A nanobody against an archaeal endoribonuclease L-PSP

A lysine on a helix, its charged tip carried on a long greasy stem, was the most distinctive residue of this site on an archaeal endoribonuclease L-PSP. Near it lay several alanines, a loop, short stretches of strand and the acidic C-terminal tail. All structures and outcomes here came from computer prediction, and real binding may differ.

Target: MQEITTDDVPEALGPYSQGIVSGDTVHVSGKTGVDPDTGEAPESVAEQTTQTLANVATVLKAAGTTANAIVTATVYITDMDDYDAVNEAYRSFLSEPYPARTCVEVSRLPAPLDVEITVTAELNDD

Starting nanobody: QVQLVESGGGLVQAGGSLRLSCAASGFTYSIYRMAWYRQAPGKEREWVAAIYIGIGLTRYADSVKGRFTISRDNAKNTVYLQMNSLKPEDTAVYYCNVKTITSDTDSENYWGQGTQVTVSA

Numbering runs sequentially along each chain, without an antibody scheme. Each mutant was compared with the reference, the best design up to that point, which at first was the starting nanobody.

1. T100->S ranked far lower. The binder's T100, in CDR3, had no steady contact with the target, yet the mutant could not be placed reliably. The contacts did not explain why losing one methyl group mattered here.

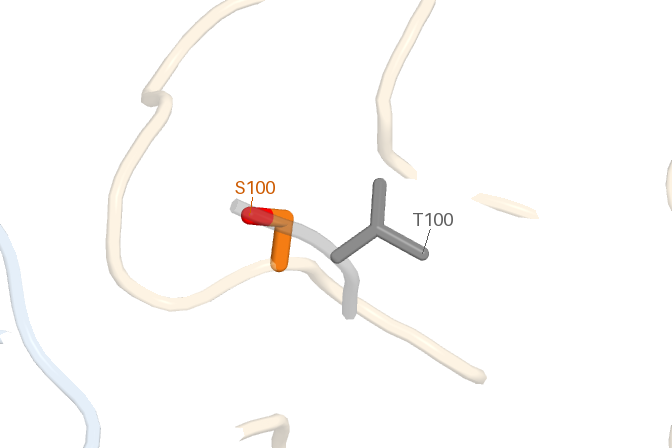
T100->S laid onto the earlier design's pose, with no target residue near enough to draw; close-ups show old side chains in gray, new ones in orange and target residues in blue. Dashes in these pictures mark polar contacts in a single prediction; the text counts only contacts that most of the models share.

2. L57->V + I101->L + D106->K was a large predicted loss. In the reference, I101 of CDR3 rested against the target's K61 and T66, while L57 of CDR2 and D106 of CDR3 made only glancing contacts. The mutant had no dependable binding position. Altered branching at 101 or charge reversal at 106 could have contributed, but the three mutations could not be separated.

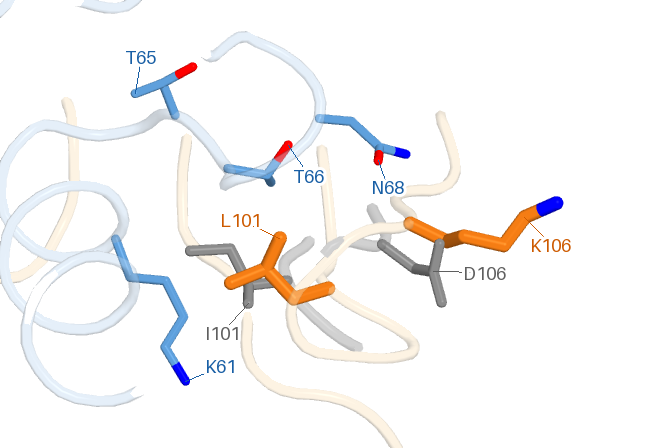
I101->L and D106->K with the target's K61, T65, T66 and N68.

3. D106->Y ranked worse. The aspartate had only brushed the target's T66 and N68, and with tyrosine the complex became uncertain. A bulky ring may have suited this polar edge poorly.

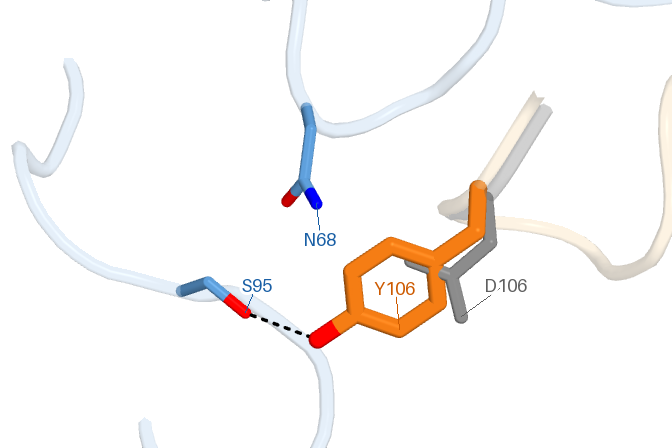
D106->Y with the target's N68 and S95.

4. G54->V + D106->E + N109->T ranked better and became the reference. In CDR2, glycine had scarcely reached the target's A62, whereas valine sat against it, a natural nonpolar pairing. E106 still only grazed T66 and N68, and position 109 in CDR3 remained out of steady contact. Elsewhere, the binder's I55 gained contact with I4 and its K99 hydrogen-bonded to the G64 backbone, while its Y52 left G64. Valine was a plausible source of the gain, though it was never tested alone.

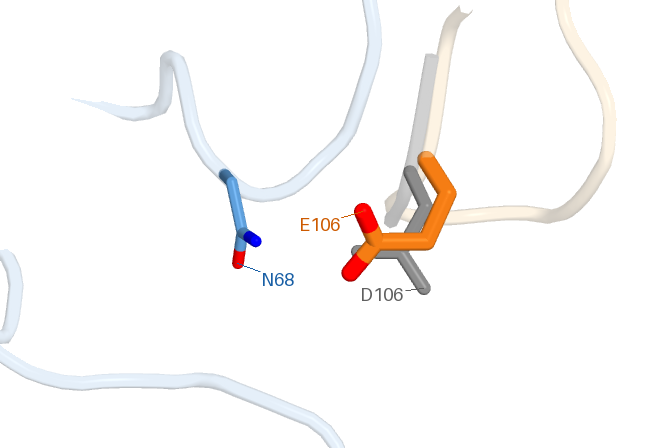
D106->E with the target's N68.

5. With Y52->E, the nanobody was predicted to bind much more weakly. This CDR2 tyrosine had lain against the target's L123, and no trustworthy arrangement emerged without it. Glutamate probably covered the leucine poorly, and it would have brought negative charge toward an already acidic tail.

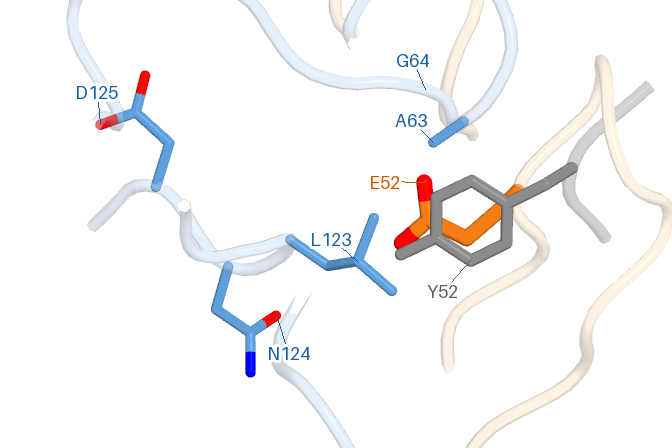
Y52->E with the target's A63, G64, L123, N124 and D125.

6. R33->F + I55->L + E106->D ranked lower. In CDR1, phenylalanine exchanged the arginine's salt bridge to the target's D126 for contact with N124. L55 kept the backbone hydrogen bond to Q2 and the contact with A63, but leaned on Q2 in place of I4. D106 grazed only T66. The binder also lost Y32's contact with K61, and both K99 and I101 let go of G64. The missing salt bridge was one likely cost among several.

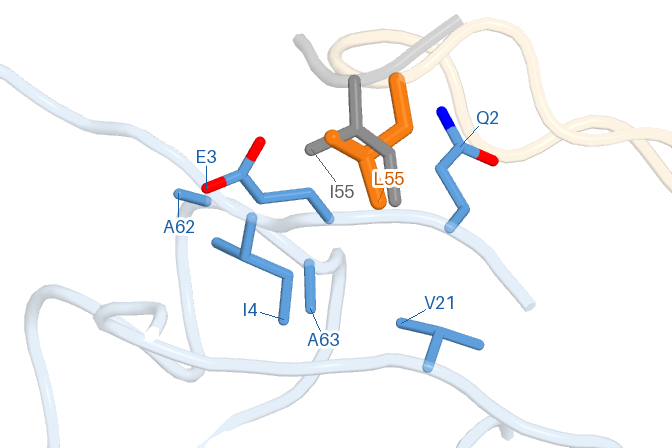
I55->L with the target's Q2, E3, I4, V21, A62 and A63.

7. Y32->W ranked far worse. The CDR1 tyrosine had fitted against the target's K61 and G64, while the tryptophan mutant found no convincing position. An aromatic ring can lie well along a lysine stem, but the larger double ring may have lacked room.

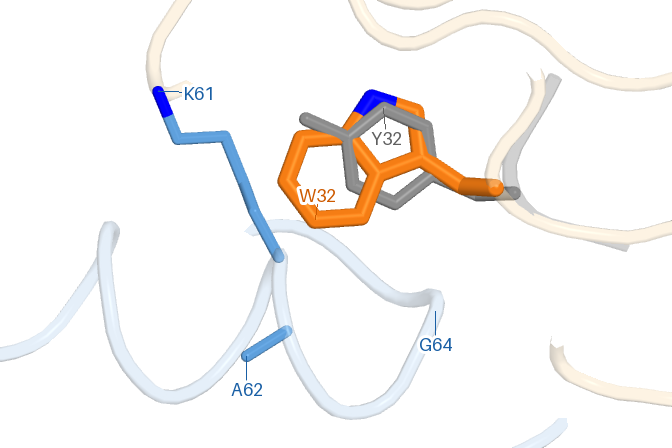
Y32->W with the target's K61, A62 and G64.

8. I55->Y gave a large predicted loss. The isoleucine had nestled against the target's I4 and A63, with a backbone hydrogen bond to Q2. The mutant's placement was unreliable, suggesting that this spot between strand and helix preferred a compact aliphatic group to a long ring.

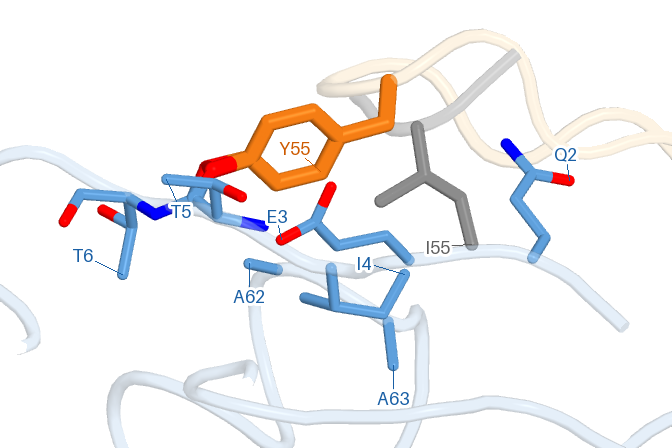
I55->Y with the target's Q2, E3, I4, T5, T6, A62 and A63.

9. L57->N + R59->K + S107->Y ranked much lower. R59 of CDR2 had formed a salt bridge with the target's D24; L57 had skimmed Q2, V21 and L123, and S107 of CDR3 had skimmed T66. The new complex was too uncertain to read. Lysine preserves charge but lacks arginine's broad hydrogen-bonding head, although either of the other mutations could equally have been responsible.

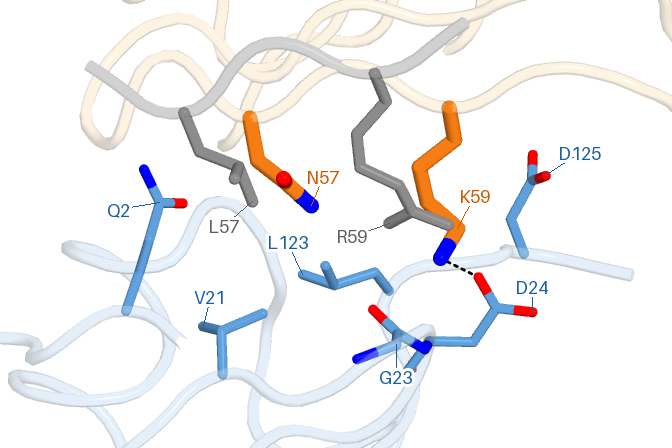
R59->K and L57->N with the target's Q2, V21, G23, D24, L123 and D125.

10. I101->P was predicted to bind far more tightly and was carried forward. Proline touched the same target residues as isoleucine: K61, G64, T65 and T66. The binder's Y32 gained contact with A62, and its K99 lost the hydrogen bond to G64. Since proline restricts the backbone, it may have held CDR3 in a shape that matched the helix end and the following loop.

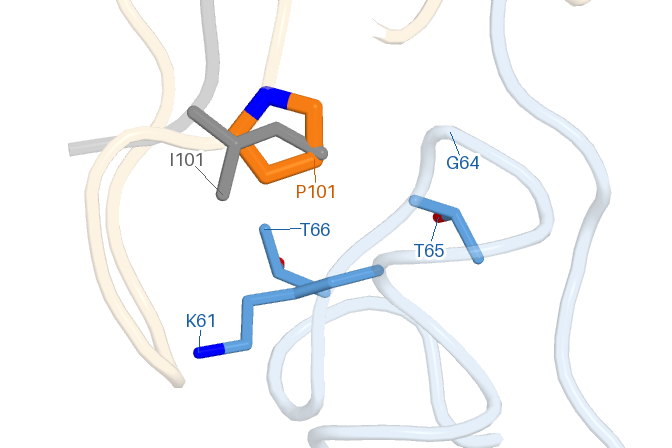
I101->P with the target's K61, G64, T65 and T66.

11. S30->P ranked about the same, so the reference stayed. Neither residue at this CDR1 position touched the target steadily, and any stiffening there brought no evident benefit.

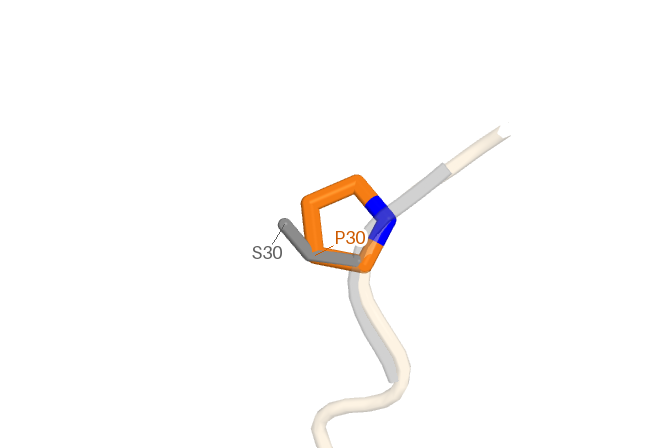
S30->P, with no target residue near enough to draw.

12. Y32->S + D104->S + S107->T ranked worse. Where Y32 had pressed against the target's K61 and A62, serine merely brushed K61 and G64. In CDR3, S104 retained the backbone hydrogen bond with A67 and the contact with F93, but gave up the aspartate's salt bridge to K61 and its contact with A57. T107 grazed T66 as before, and the binder's R59 lost a hydrogen bond to the G23 backbone. Loosening the hold on K61 from two sides probably contributed to the drop.

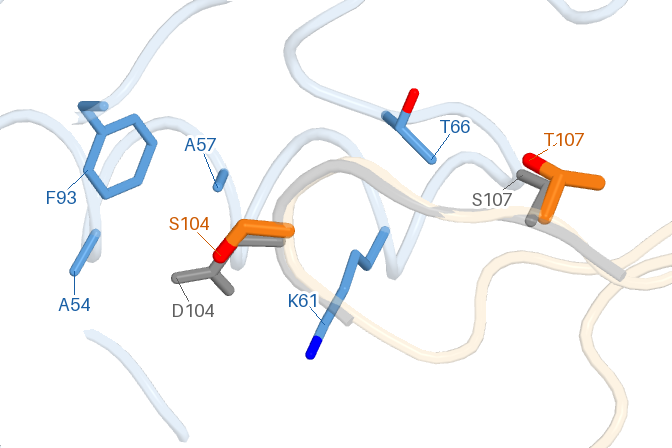
D104->S and S107->T with the target's A54, A57, K61, T66 and F93.

13. For Y52->F + L57->H + T105->M, the predicted loss was large. Y52 had covered the target's L123 and hydrogen-bonded to the N124 backbone, and L57 had rested on Q2. T105 of CDR3 had lain against N68 and F93, with a backbone hydrogen bond to N68. No credible complex was obtained. Phenylalanine lacks the hydroxyl and methionine needs more space than threonine, but no single cause was isolated.

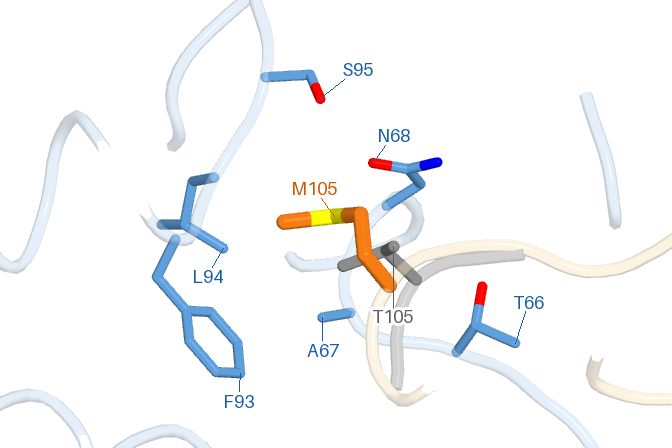
T105->M with the target's T66, A67, N68, F93, L94 and S95.

14. Y29->S + T100->S + S107->T ranked higher and replaced the reference. Position 29 in CDR1 had no steady contact before or after. S100 and T107 each came into light contact with the target's N124, T107 still grazed T66, and the binder's K99 gained a hydrogen bond to the D125 backbone. CDR3 may have settled closer to the tail. T100->S alone had ranked far lower in the starting design, so its effect apparently depended on the surrounding sequence.

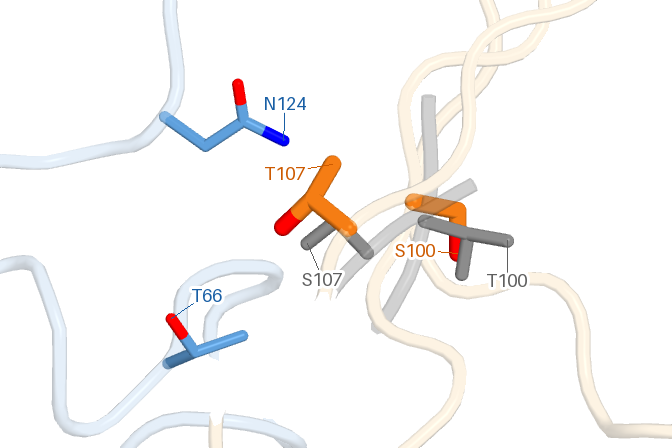
S107->T and T100->S with the target's T66 and N124.

15. T102->V left the ranking essentially unchanged and was not kept. These similarly shaped side chains both stayed out of steady contact, so the hydroxyl at this CDR3 position seemed dispensable.

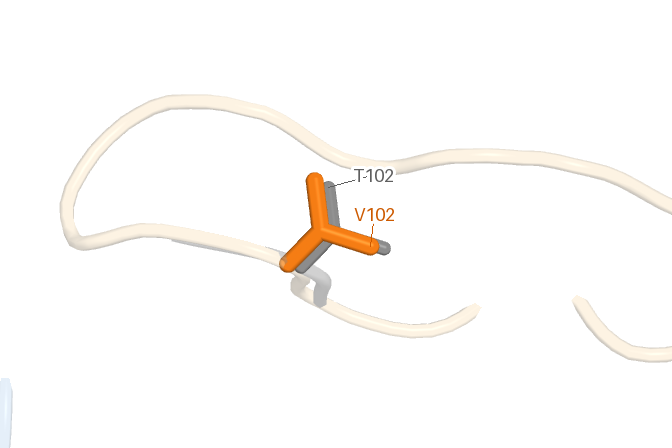
T102->V, with no target residue near enough to draw.

16. E106->Q ranked level with the reference, which was retained. Both residues just reached the target's T66, although the binder's T105 lost its backbone hydrogen bond to that residue. Negative charge at 106 appeared unnecessary.

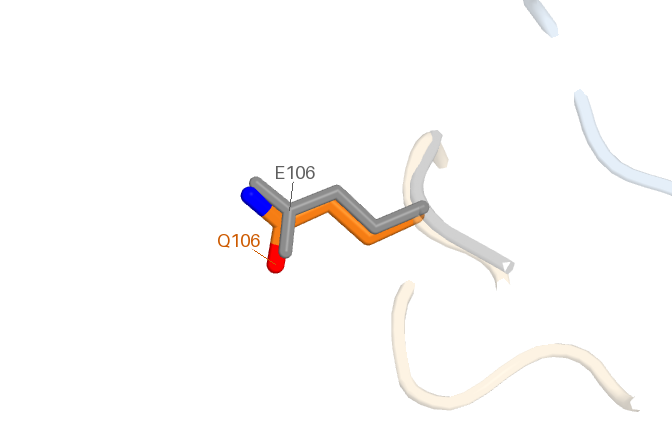
E106->Q, with no target residue near enough to draw.

The best design was mutant 14, carrying Y29->S + G54->V + T100->S + I101->P + D106->E + S107->T + N109->T. It ranked far better than the start, and its interface was predicted with confidence.

Final nanobody: QVQLVESGGGLVQAGGSLRLSCAASGFTSSIYRMAWYRQAPGKEREWVAAIYIVIGLTRYADSVKGRFTISRDNAKNTVYLQMNSLKPEDTAVYYCNVKSPTSDTETETYWGQGTQVTVSA

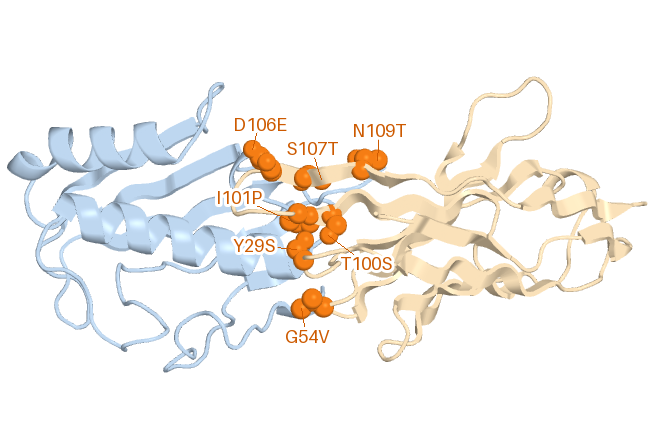
The final complex, with the target in pale blue, the binder in pale orange and side chains that differ from the start as orange spheres.

The predictions favored a binder that surrounded the target's K61 with tyrosine at 32, proline at 101 and aspartate at 104; the proline was the clearest single gain. The backbone at 104 and 105 hydrogen-bonded to the target's T66, A67 and N68, while compact nonpolar side chains, V54 and I55, covered its A62, A63 and I4.

On the acidic side, the favored design offered positive charges and hydrogen-bond donors. Its R59 paired with the target's D24 and its R33 with D126, which the framework residues Y37 and W47 also held. The binder's K99 bonded to N124 and D125, and its Y52 covered L123. The predictions argued against larger rings at binder positions 32, 55 and 106, against glutamate at 52 and, less certainly because other mutations came with them, against removing the salt bridges.